Designing a nanobody against a PilZ domain-containing protein

The target, a PilZ domain-containing protein from Planctomycetota: MTTHDETVHGTGFISSTLSISGGSPLDGSATLFQLDGERFGEMHSLVELAISDQALEGRTAAPLSAGAAVSLGFEAPGTPARHGEVVKCDPCGEGWRIGIRLADAA

The starting nanobody, numbered sequentially along its chain: QVQLVESGGGLVQAGGSLRLSCAASGITFSDHFPAWYRQDPGKQRALVARIKSGAPPGYDDSVKGRFTISRDNAKNTVHLQMNSLKPEDTAVYYCNAFDADIFEQYWGQGTQVTVSS

Predicted complex (target, then binder):
């Protein structure tokens, strides 16, 4: 019996990011293009990447809004562009640790 | 093969107007996020205006109220209406499109705008 378990964290937000903490390191940087909202068209560099089938984590100099839709391009060879949604944005040193739920590849 | 071709640049007196046009082939502007950029000598290209998804266009503060970006999907063109031109608007203007599915930018060759005092 699968039920809603969103109460475990008290935010009302249902987490669907099963693999954010389980990613493998990915060489190089990524560039993020914001696809919605007032910040549409902003580009941000992400470094210190960890990636899985469903999630990307990285660091950026500027904060991103949770819920932002994004397109991602990667320096690493053989890593095709992905779409995603920002699900985590936490202060980390002088920058921000960003978690992104990745959409399925087209 | 993607091609963006700008037109409509030229020499104009301060206070005048110009209308820049950009025609696309190989992509469809309705599926991409067209923009206009400018480049001053020795500087990086800077965003002037961008068509957004689901929101009004964005403009650099220096051109708000004077410039208007628009798109004609039937003709696969984008335009920049430049009114109340100032000498500071002198630059090469570039048409830009972004393909979010493959994370690619496309650029035109640029068109010179020169505003004399």

All structures here are models, so every effect on binding is a prediction and not a measurement.

1. What happens with tyrosine in place of the nanobody's Phe33, in CDR1, and isoleucine in place of its Ala55, in CDR2? The phenylalanine rests against target Leu35 and Phe40, while the alanine makes no lasting contact. This candidate far outperforms the starting design in silico and becomes the reference, the design on which further mutations are made. Tyr33 meets Leu35 and the target's own Phe33, Ile55 reaches Phe40, and nanobody Arg50 leaves target Phe33. Better coverage of this hydrophobic patch may explain the gain, though neither mutation can be credited alone.

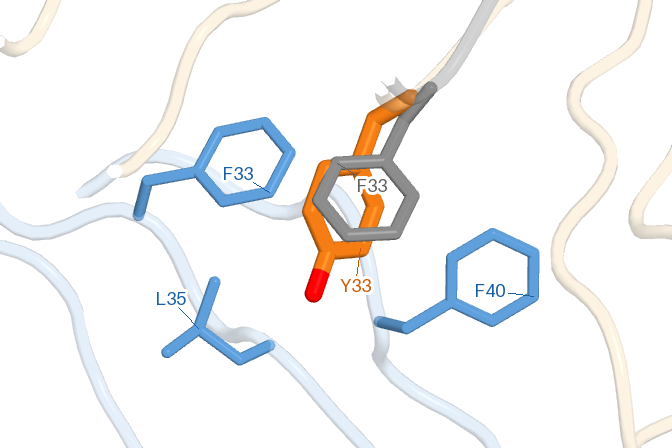
Tyrosine in place of nanobody Phe33, with the old side chain gray, the new one orange, and target Phe33, Leu35 and Phe40 blue. These views use one predicted model apiece and draw its polar contacts as dashes; the text follows the consensus of the predictions, so the two can differ.

2. How does serine fare in place of Asp101, a CDR3 residue that only grazes target Ala81 and His83? Predicted binding is reduced, and the aspartate stays. Serine grazes the same residues, but the backbone of neighboring Ala100 loses its hydrogen bond to His83. The aspartate may help hold CDR3 in position for that bond.

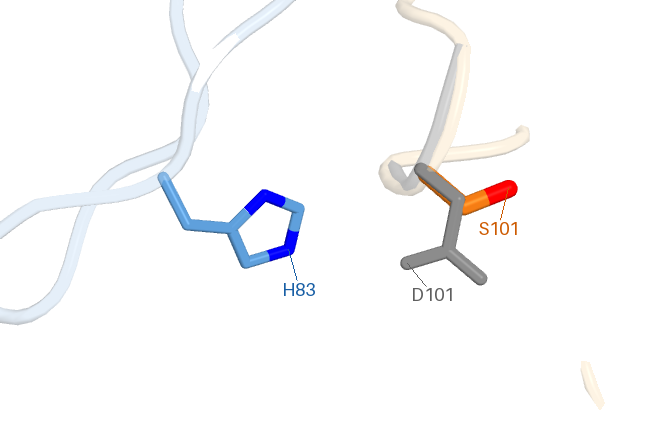
Serine in place of Asp101, with target His83.

3. What about valine in place of Pro34, a CDR1 residue with no stable target contact? The candidate is a better predicted binder and becomes the reference. Valine makes no stable contact either, but nanobody Tyr33 now reaches target Phe40, while Lys52 lets go of it. The effect is probably indirect: removing proline's backbone constraint may let the adjacent tyrosine settle better.

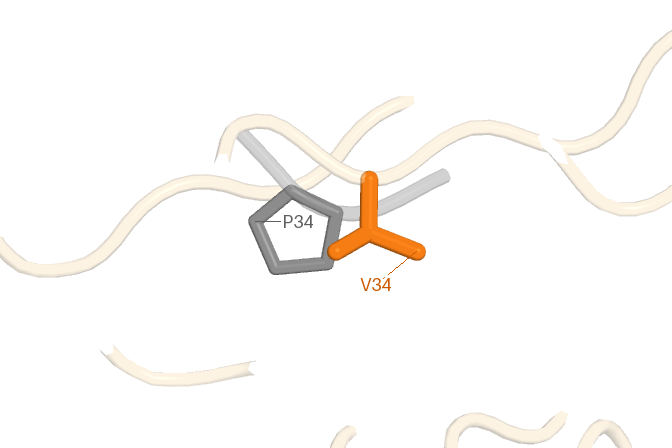
Valine in place of Pro34, with no target residue near enough to be drawn.

4. Tyr33 now lies against target Phe33, Leu35 and Phe40 and hydrogen-bonds to the Leu35 backbone, so what does asparagine do in its place? The calculation strongly disfavors it, and tyrosine is kept. No reliable binding arrangement emerges. Asparagine can form hydrogen bonds, but it is short and polar, and probably cannot cover these hydrophobic side chains as a ring does.

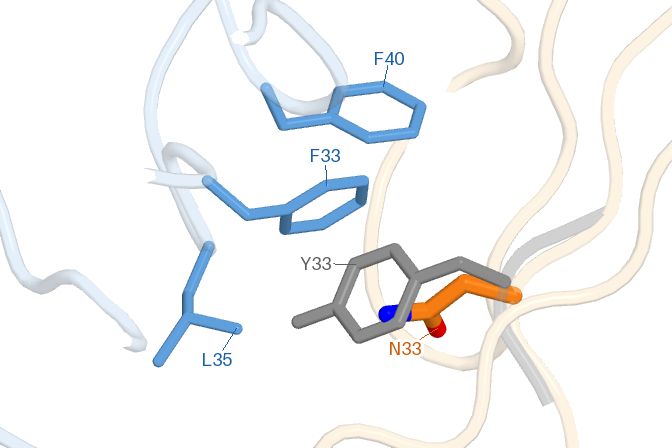
Asparagine in place of Tyr33, overlaid on the earlier design's pose, with target Phe33, Leu35 and Phe40.

5. And arginine in place of Tyr33, facing the same hydrophobic patch? This candidate underperforms badly in silico and is set aside. The nanobody shifts, with Arg33 against target Asp36 and Phe40 and framework Tyr37 engaging target Phe33 and Gly41. In CDR3, Ala100 loses its backbone hydrogen bonds to Ser71 and His83, and Phe103 loses Thr31. A flexible, charged side chain seems a poor substitute for the ring.

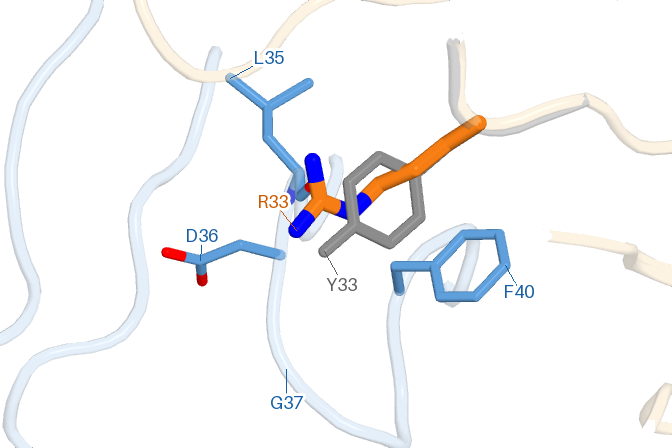
Arginine in place of Tyr33, with the old binder overlaid on the new pose, near target Leu35, Asp36, Gly37 and Phe40.

6. What comes of tyrosine in place of Phe98, the CDR3 ring that sits on target Phe33 and Met43? Predicted binding is sharply reduced, so phenylalanine remains. The model cannot place this candidate with confidence. Only a hydroxyl has been added, which suggests that this nonpolar spot lacks either room or a hydrogen-bonding partner for it.

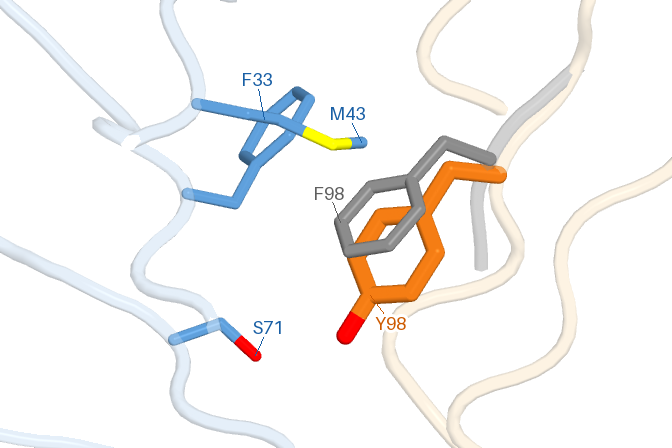
Tyrosine in place of Phe98, overlaid on the earlier design's pose, with target Phe33, Met43 and Ser71.

7. What if we combine phenylalanine in place of Tyr33 with proline in place of Ile51? The tyrosine covers the hydrophobic patch and bonds to the Leu35 backbone, while Ile51, in CDR2, only brushes target Phe40. The result is a much poorer predicted binder, and neither mutation is kept. It has no dependable pose. Phenylalanine lacks the hydrogen-bonding hydroxyl and proline could distort CDR2, but their effects cannot be separated.

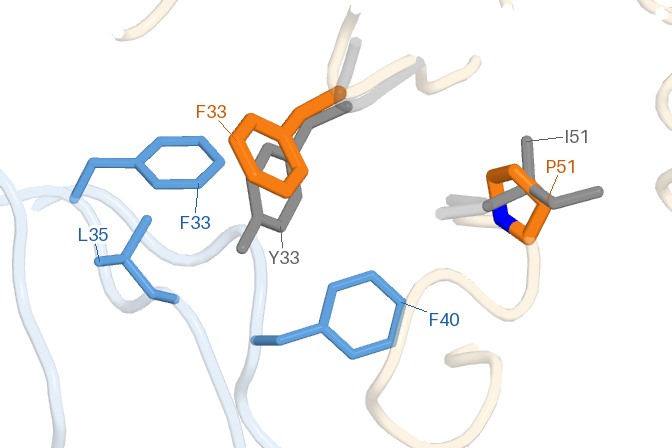
Phenylalanine in place of Tyr33 and proline in place of Ile51, overlaid on the earlier design's pose, with target Phe33, Leu35 and Phe40.

8. What does glutamine do in place of Arg50, a CDR2 residue that leans on target Phe40 and hydrogen-bonds to the backbone of Glu38 and Phe40? It is heavily disfavored by the calculation, and arginine stays. Gln50 still touches Phe40 but makes neither hydrogen bond. Arginine's reach and its flat, charged tip, which can lie against an aromatic ring, may both suit this target loop.

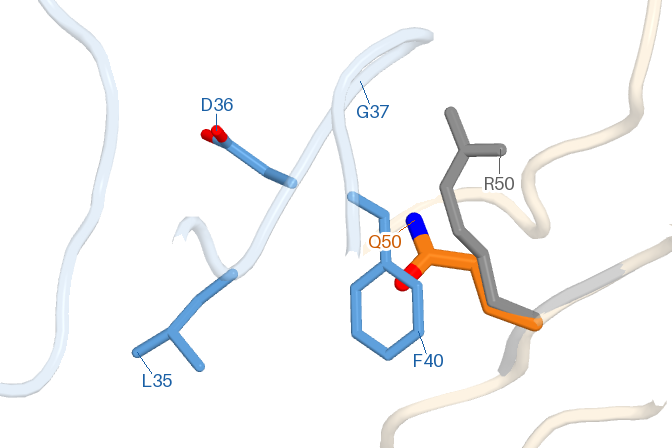
Glutamine in place of Arg50, with the old binder overlaid on the new pose, near target Leu35, Asp36, Gly37 and Phe40.

9. How about methionine in place of Gly58, a CDR2 residue that scarcely reaches target Phe40? Predicted binding is improved, and this candidate becomes the reference. Met58 lies against both Gly37 and Phe40 of the target loop. A flexible hydrophobic side chain probably fills space that glycine leaves empty.

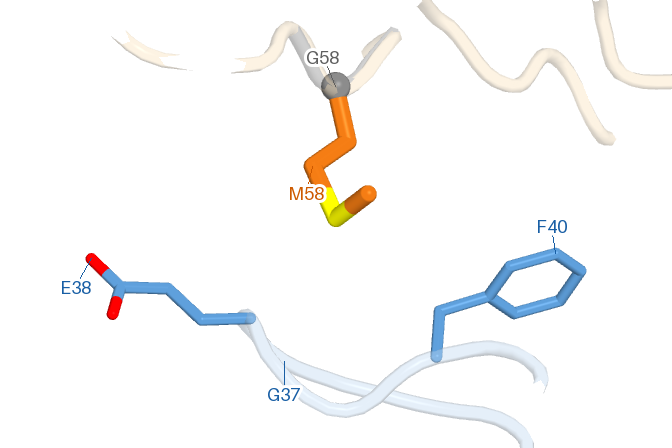
Methionine in place of Gly58, with the old binder overlaid on the new pose, near target Gly37, Glu38 and Phe40.

10. What follows from tryptophan in place of Gln105, a CDR3 residue in faint contact with target Phe33 and Met43? The candidate falls far short in silico, and glutamine is retained. The pose moves, and Trp105 touches target Gly22 and hydrogen-bonds to Glu57. Meanwhile nanobody Leu47 loses Phe40, and Phe98 and Ala100 lose Leu35. The bulky ring may not fit without pulling the nanobody off those hydrophobic contacts.

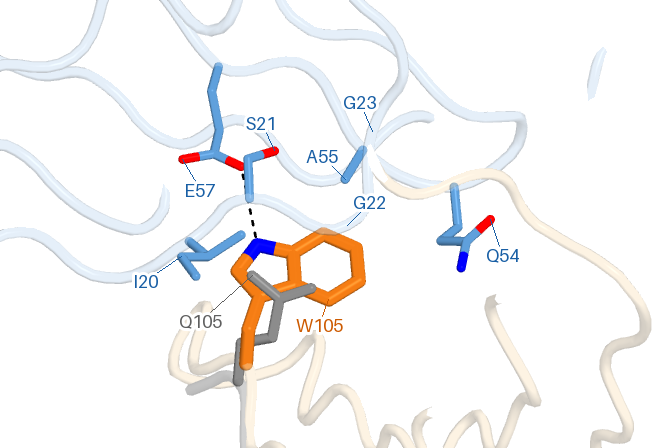
Tryptophan in place of Gln105, with the old binder overlaid on the new pose, near target residues including Gly22 and Glu57.

11. In the current reference Arg50 simply rests on target Phe40, so what happens with serine in its place? This is a poorer predicted binder, and it is dropped. Ser50 touches Phe40 too, so the contacts do not explain the decline. They do suggest that arginine offers more than the hydrogen bonds seen earlier.

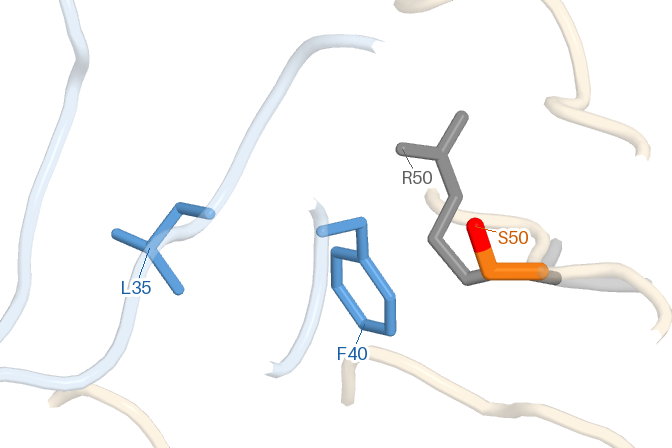
Serine in place of Arg50, with target Leu35 and Phe40.

12. What about serine in place of Ala100 together with phenylalanine in place of Ile102, both in CDR3? The alanine touches target Leu35 and hydrogen-bonds through its backbone to Ser71 and His83, while the isoleucine skims Ala81. Predicted binding is greatly reduced, and the reference stands. The nanobody docks differently, with Ser100 grazing target Ser21, Gly22 and Gly23, and the Phe102 backbone bonding to Ser15. Either mutation, or both, could upset the fit of CDR3 against the target's strands.

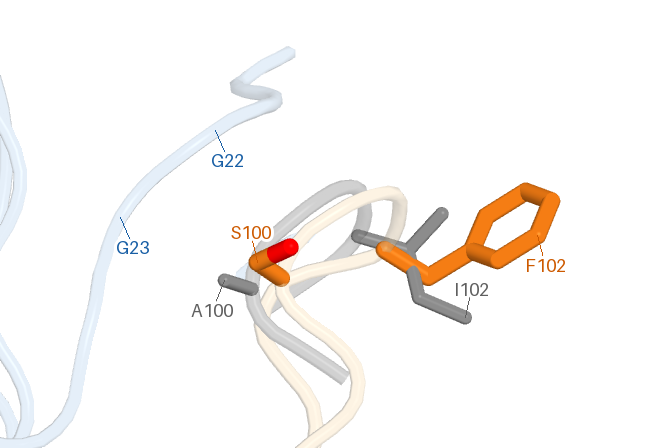
Serine in place of Ala100 and phenylalanine in place of Ile102, with the old binder overlaid on the new pose, near target Gly22 and Gly23.

13. How does lysine fare in place of Tyr33, whose ring now contacts target Leu35 and Phe40? It underperforms by a wide margin in silico and is discarded. In a different pose, Lys33 forms salt bridges with target Asp36 and Glu85 and a hydrogen bond to the Gly67 backbone. These attractive-looking interactions apparently do not make up for leaving the hydrophobic patch.

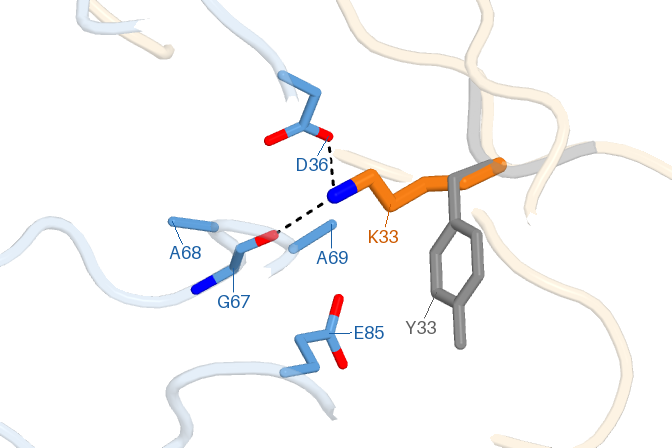
Lysine in place of Tyr33, with the old binder overlaid on the new pose, near target residues including Asp36, Gly67 and Glu85.

14. What if we pair threonine in place of Arg50 with tyrosine in place of Phe103? The arginine rests on target Phe40, and the CDR3 phenylalanine nestles among target Thr31, Phe33, Met43, Ser71, Leu72 and Gly73. The calculation strongly disfavors the pair, and neither is carried forward. Thr50 keeps Phe40, while Tyr103 exchanges Met43 for Leu32 and bonds to the Thr31 backbone. Nanobody Tyr33 and Ile55 gain contacts, but Leu47 loses Phe40, and Phe98 and Ala100 lose Leu35. This candidate alone cannot tell us which mutation is responsible.

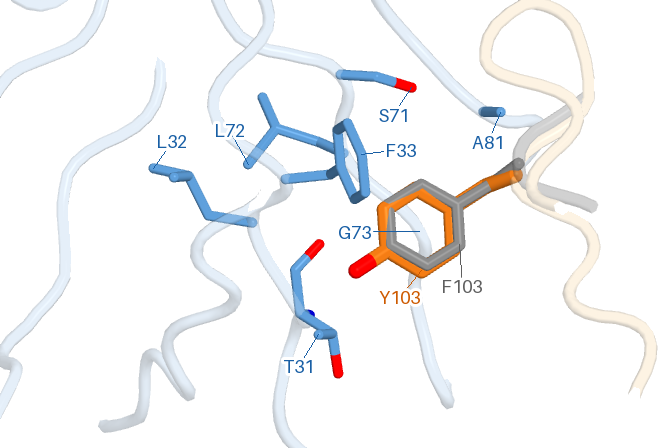
Tyrosine in place of Phe103, with target residues including Thr31, Phe33, Ser71 and Gly73.

15. What, then, does tyrosine in place of Phe103 do by itself, at that same site on the target's strands? Predicted binding is again much reduced, so phenylalanine stays. This time the model finds no trustworthy pose. The hydroxyl is therefore enough to cause a large loss, perhaps because the ring already fits closely. The separate effect of Thr50 remains unknown.

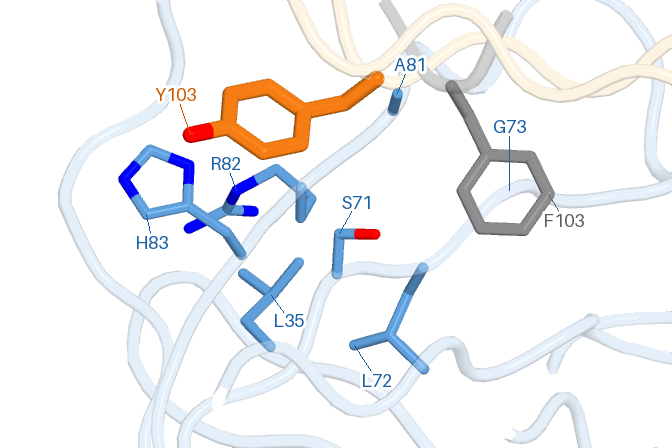
Tyrosine in place of Phe103, with target residues including Leu35, Ser71, Leu72 and Gly73.

16. What happens with glycine in place of Arg50, which lies on target Phe40? The candidate is a far poorer predicted binder and is not kept. Gly50 hardly reaches Phe40. Nanobody Tyr33 regains target Phe33 and its bond to Leu35, but Leu47 slips from Phe40 to Gly41, and Phe98 and Ala100 lose Leu35. Removing the side chain probably leaves Phe40 less well supported, though size alone does not explain this position, since glutamine also does very poorly.

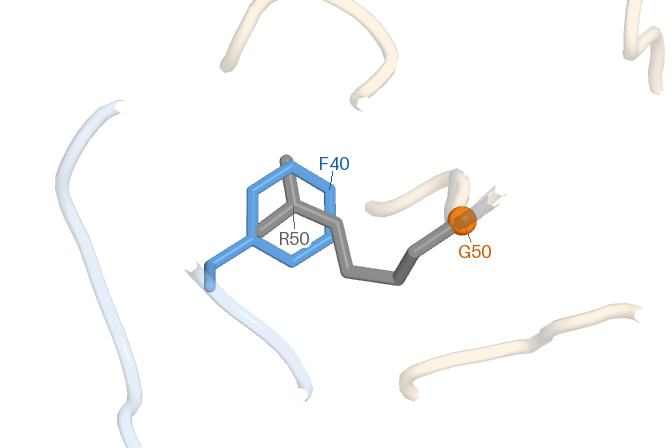
Glycine in place of Arg50, with the old binder overlaid on the new pose, near target Phe40.

17. And arginine in place of Asp101, which in this reference hydrogen-bonds to target His83? It underperforms in silico, so aspartate remains. Arg101 merely brushes Ala81, and both the bond from this position and the Ala100 backbone bond to His83 disappear. Serine costs that backbone bond too, supporting the idea that aspartate steadies CDR3 beside the histidine.

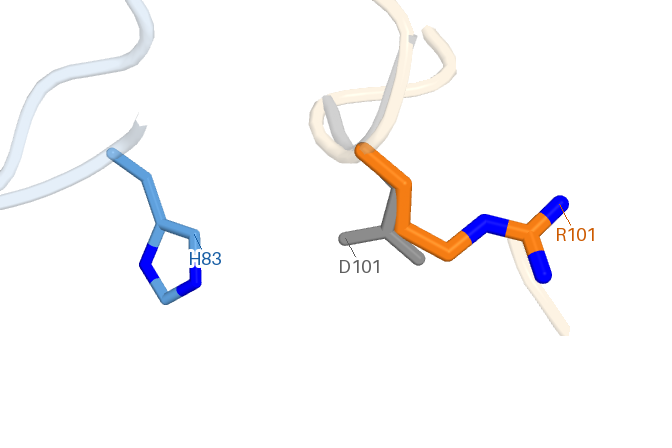
Arginine in place of Asp101, with target His83.

18. What does methionine do in place of Tyr33, against target Leu35 and Phe40? Predicted binding is greatly reduced, and tyrosine is retained. The model settles on no convincing arrangement. Hydrophobicity alone seems insufficient here, and the flat, rigid shape of a ring probably matters.

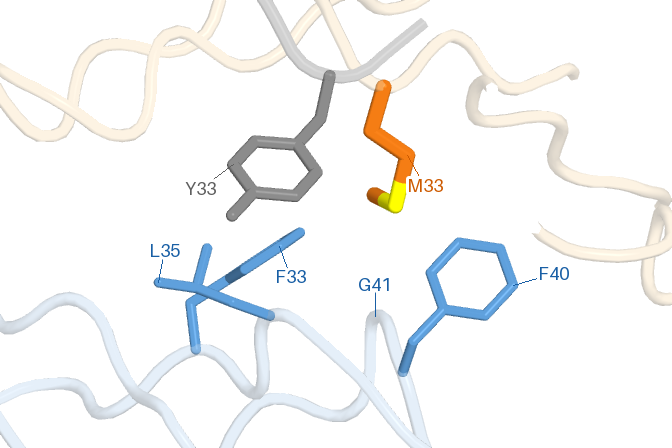
Methionine in place of Tyr33, with target Phe33, Leu35, Phe40 and Gly41.

The best design overall is candidate 9, which carries Tyr33, Val34, Ile55 and Met58. It is a far better predicted binder than the starting nanobody, and its interface is modeled with confidence.

Its sequence: QVQLVESGGGLVQAGGSLRLSCAASGITFSDHYVAWYRQDPGKQRALVARIKSGIPPMYDDSVKGRFTISRDNAKNTVHLQMNSLKPEDTAVYYCNAFDADIFEQYWGQGTQVTVSS

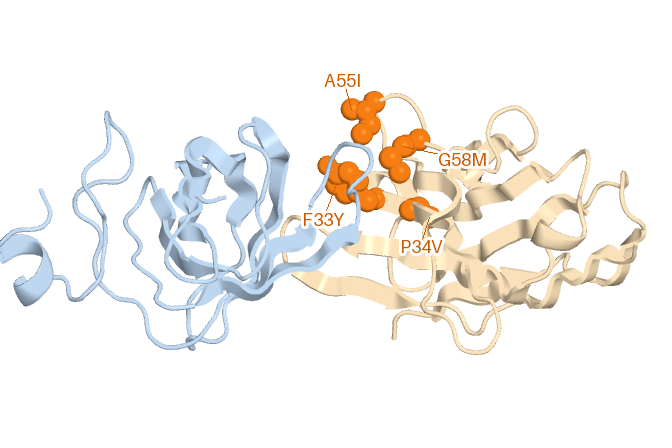
The final complex, with the target pale blue, the nanobody pale orange, and side chains that differ from the start as orange spheres.

So what does this target want from a binder? On its strands, around Thr31, Phe33, Met43 and Ser71 to Gly73, the predictions favor phenylalanine at nanobody positions 98 and 103, without an added hydroxyl. Nearby, they favor keeping the Ala100 backbone hydrogen-bonded to target Ser71 and His83, with Asp101 also engaging the histidine.

On the target loop bearing Leu35, Gly37 and Phe40, they favor tyrosine at nanobody position 33, arginine at 50 and methionine at 58, with framework Leu47 also against Phe40. Valine is preferred to proline at 34, apparently for indirect reasons. Ile55 is carried along, but it has no steady contact in the final model and its own contribution is untested.

The predictions argue against charged, small polar or flexible side chains at nanobody position 33, shorter ones at 50, serine or arginine at 101, and tryptophan at 105. Throughout, new hydrogen bonds and salt bridges fail to rescue candidates that give up hydrophobic contacts around the target's Leu35 and Phe40.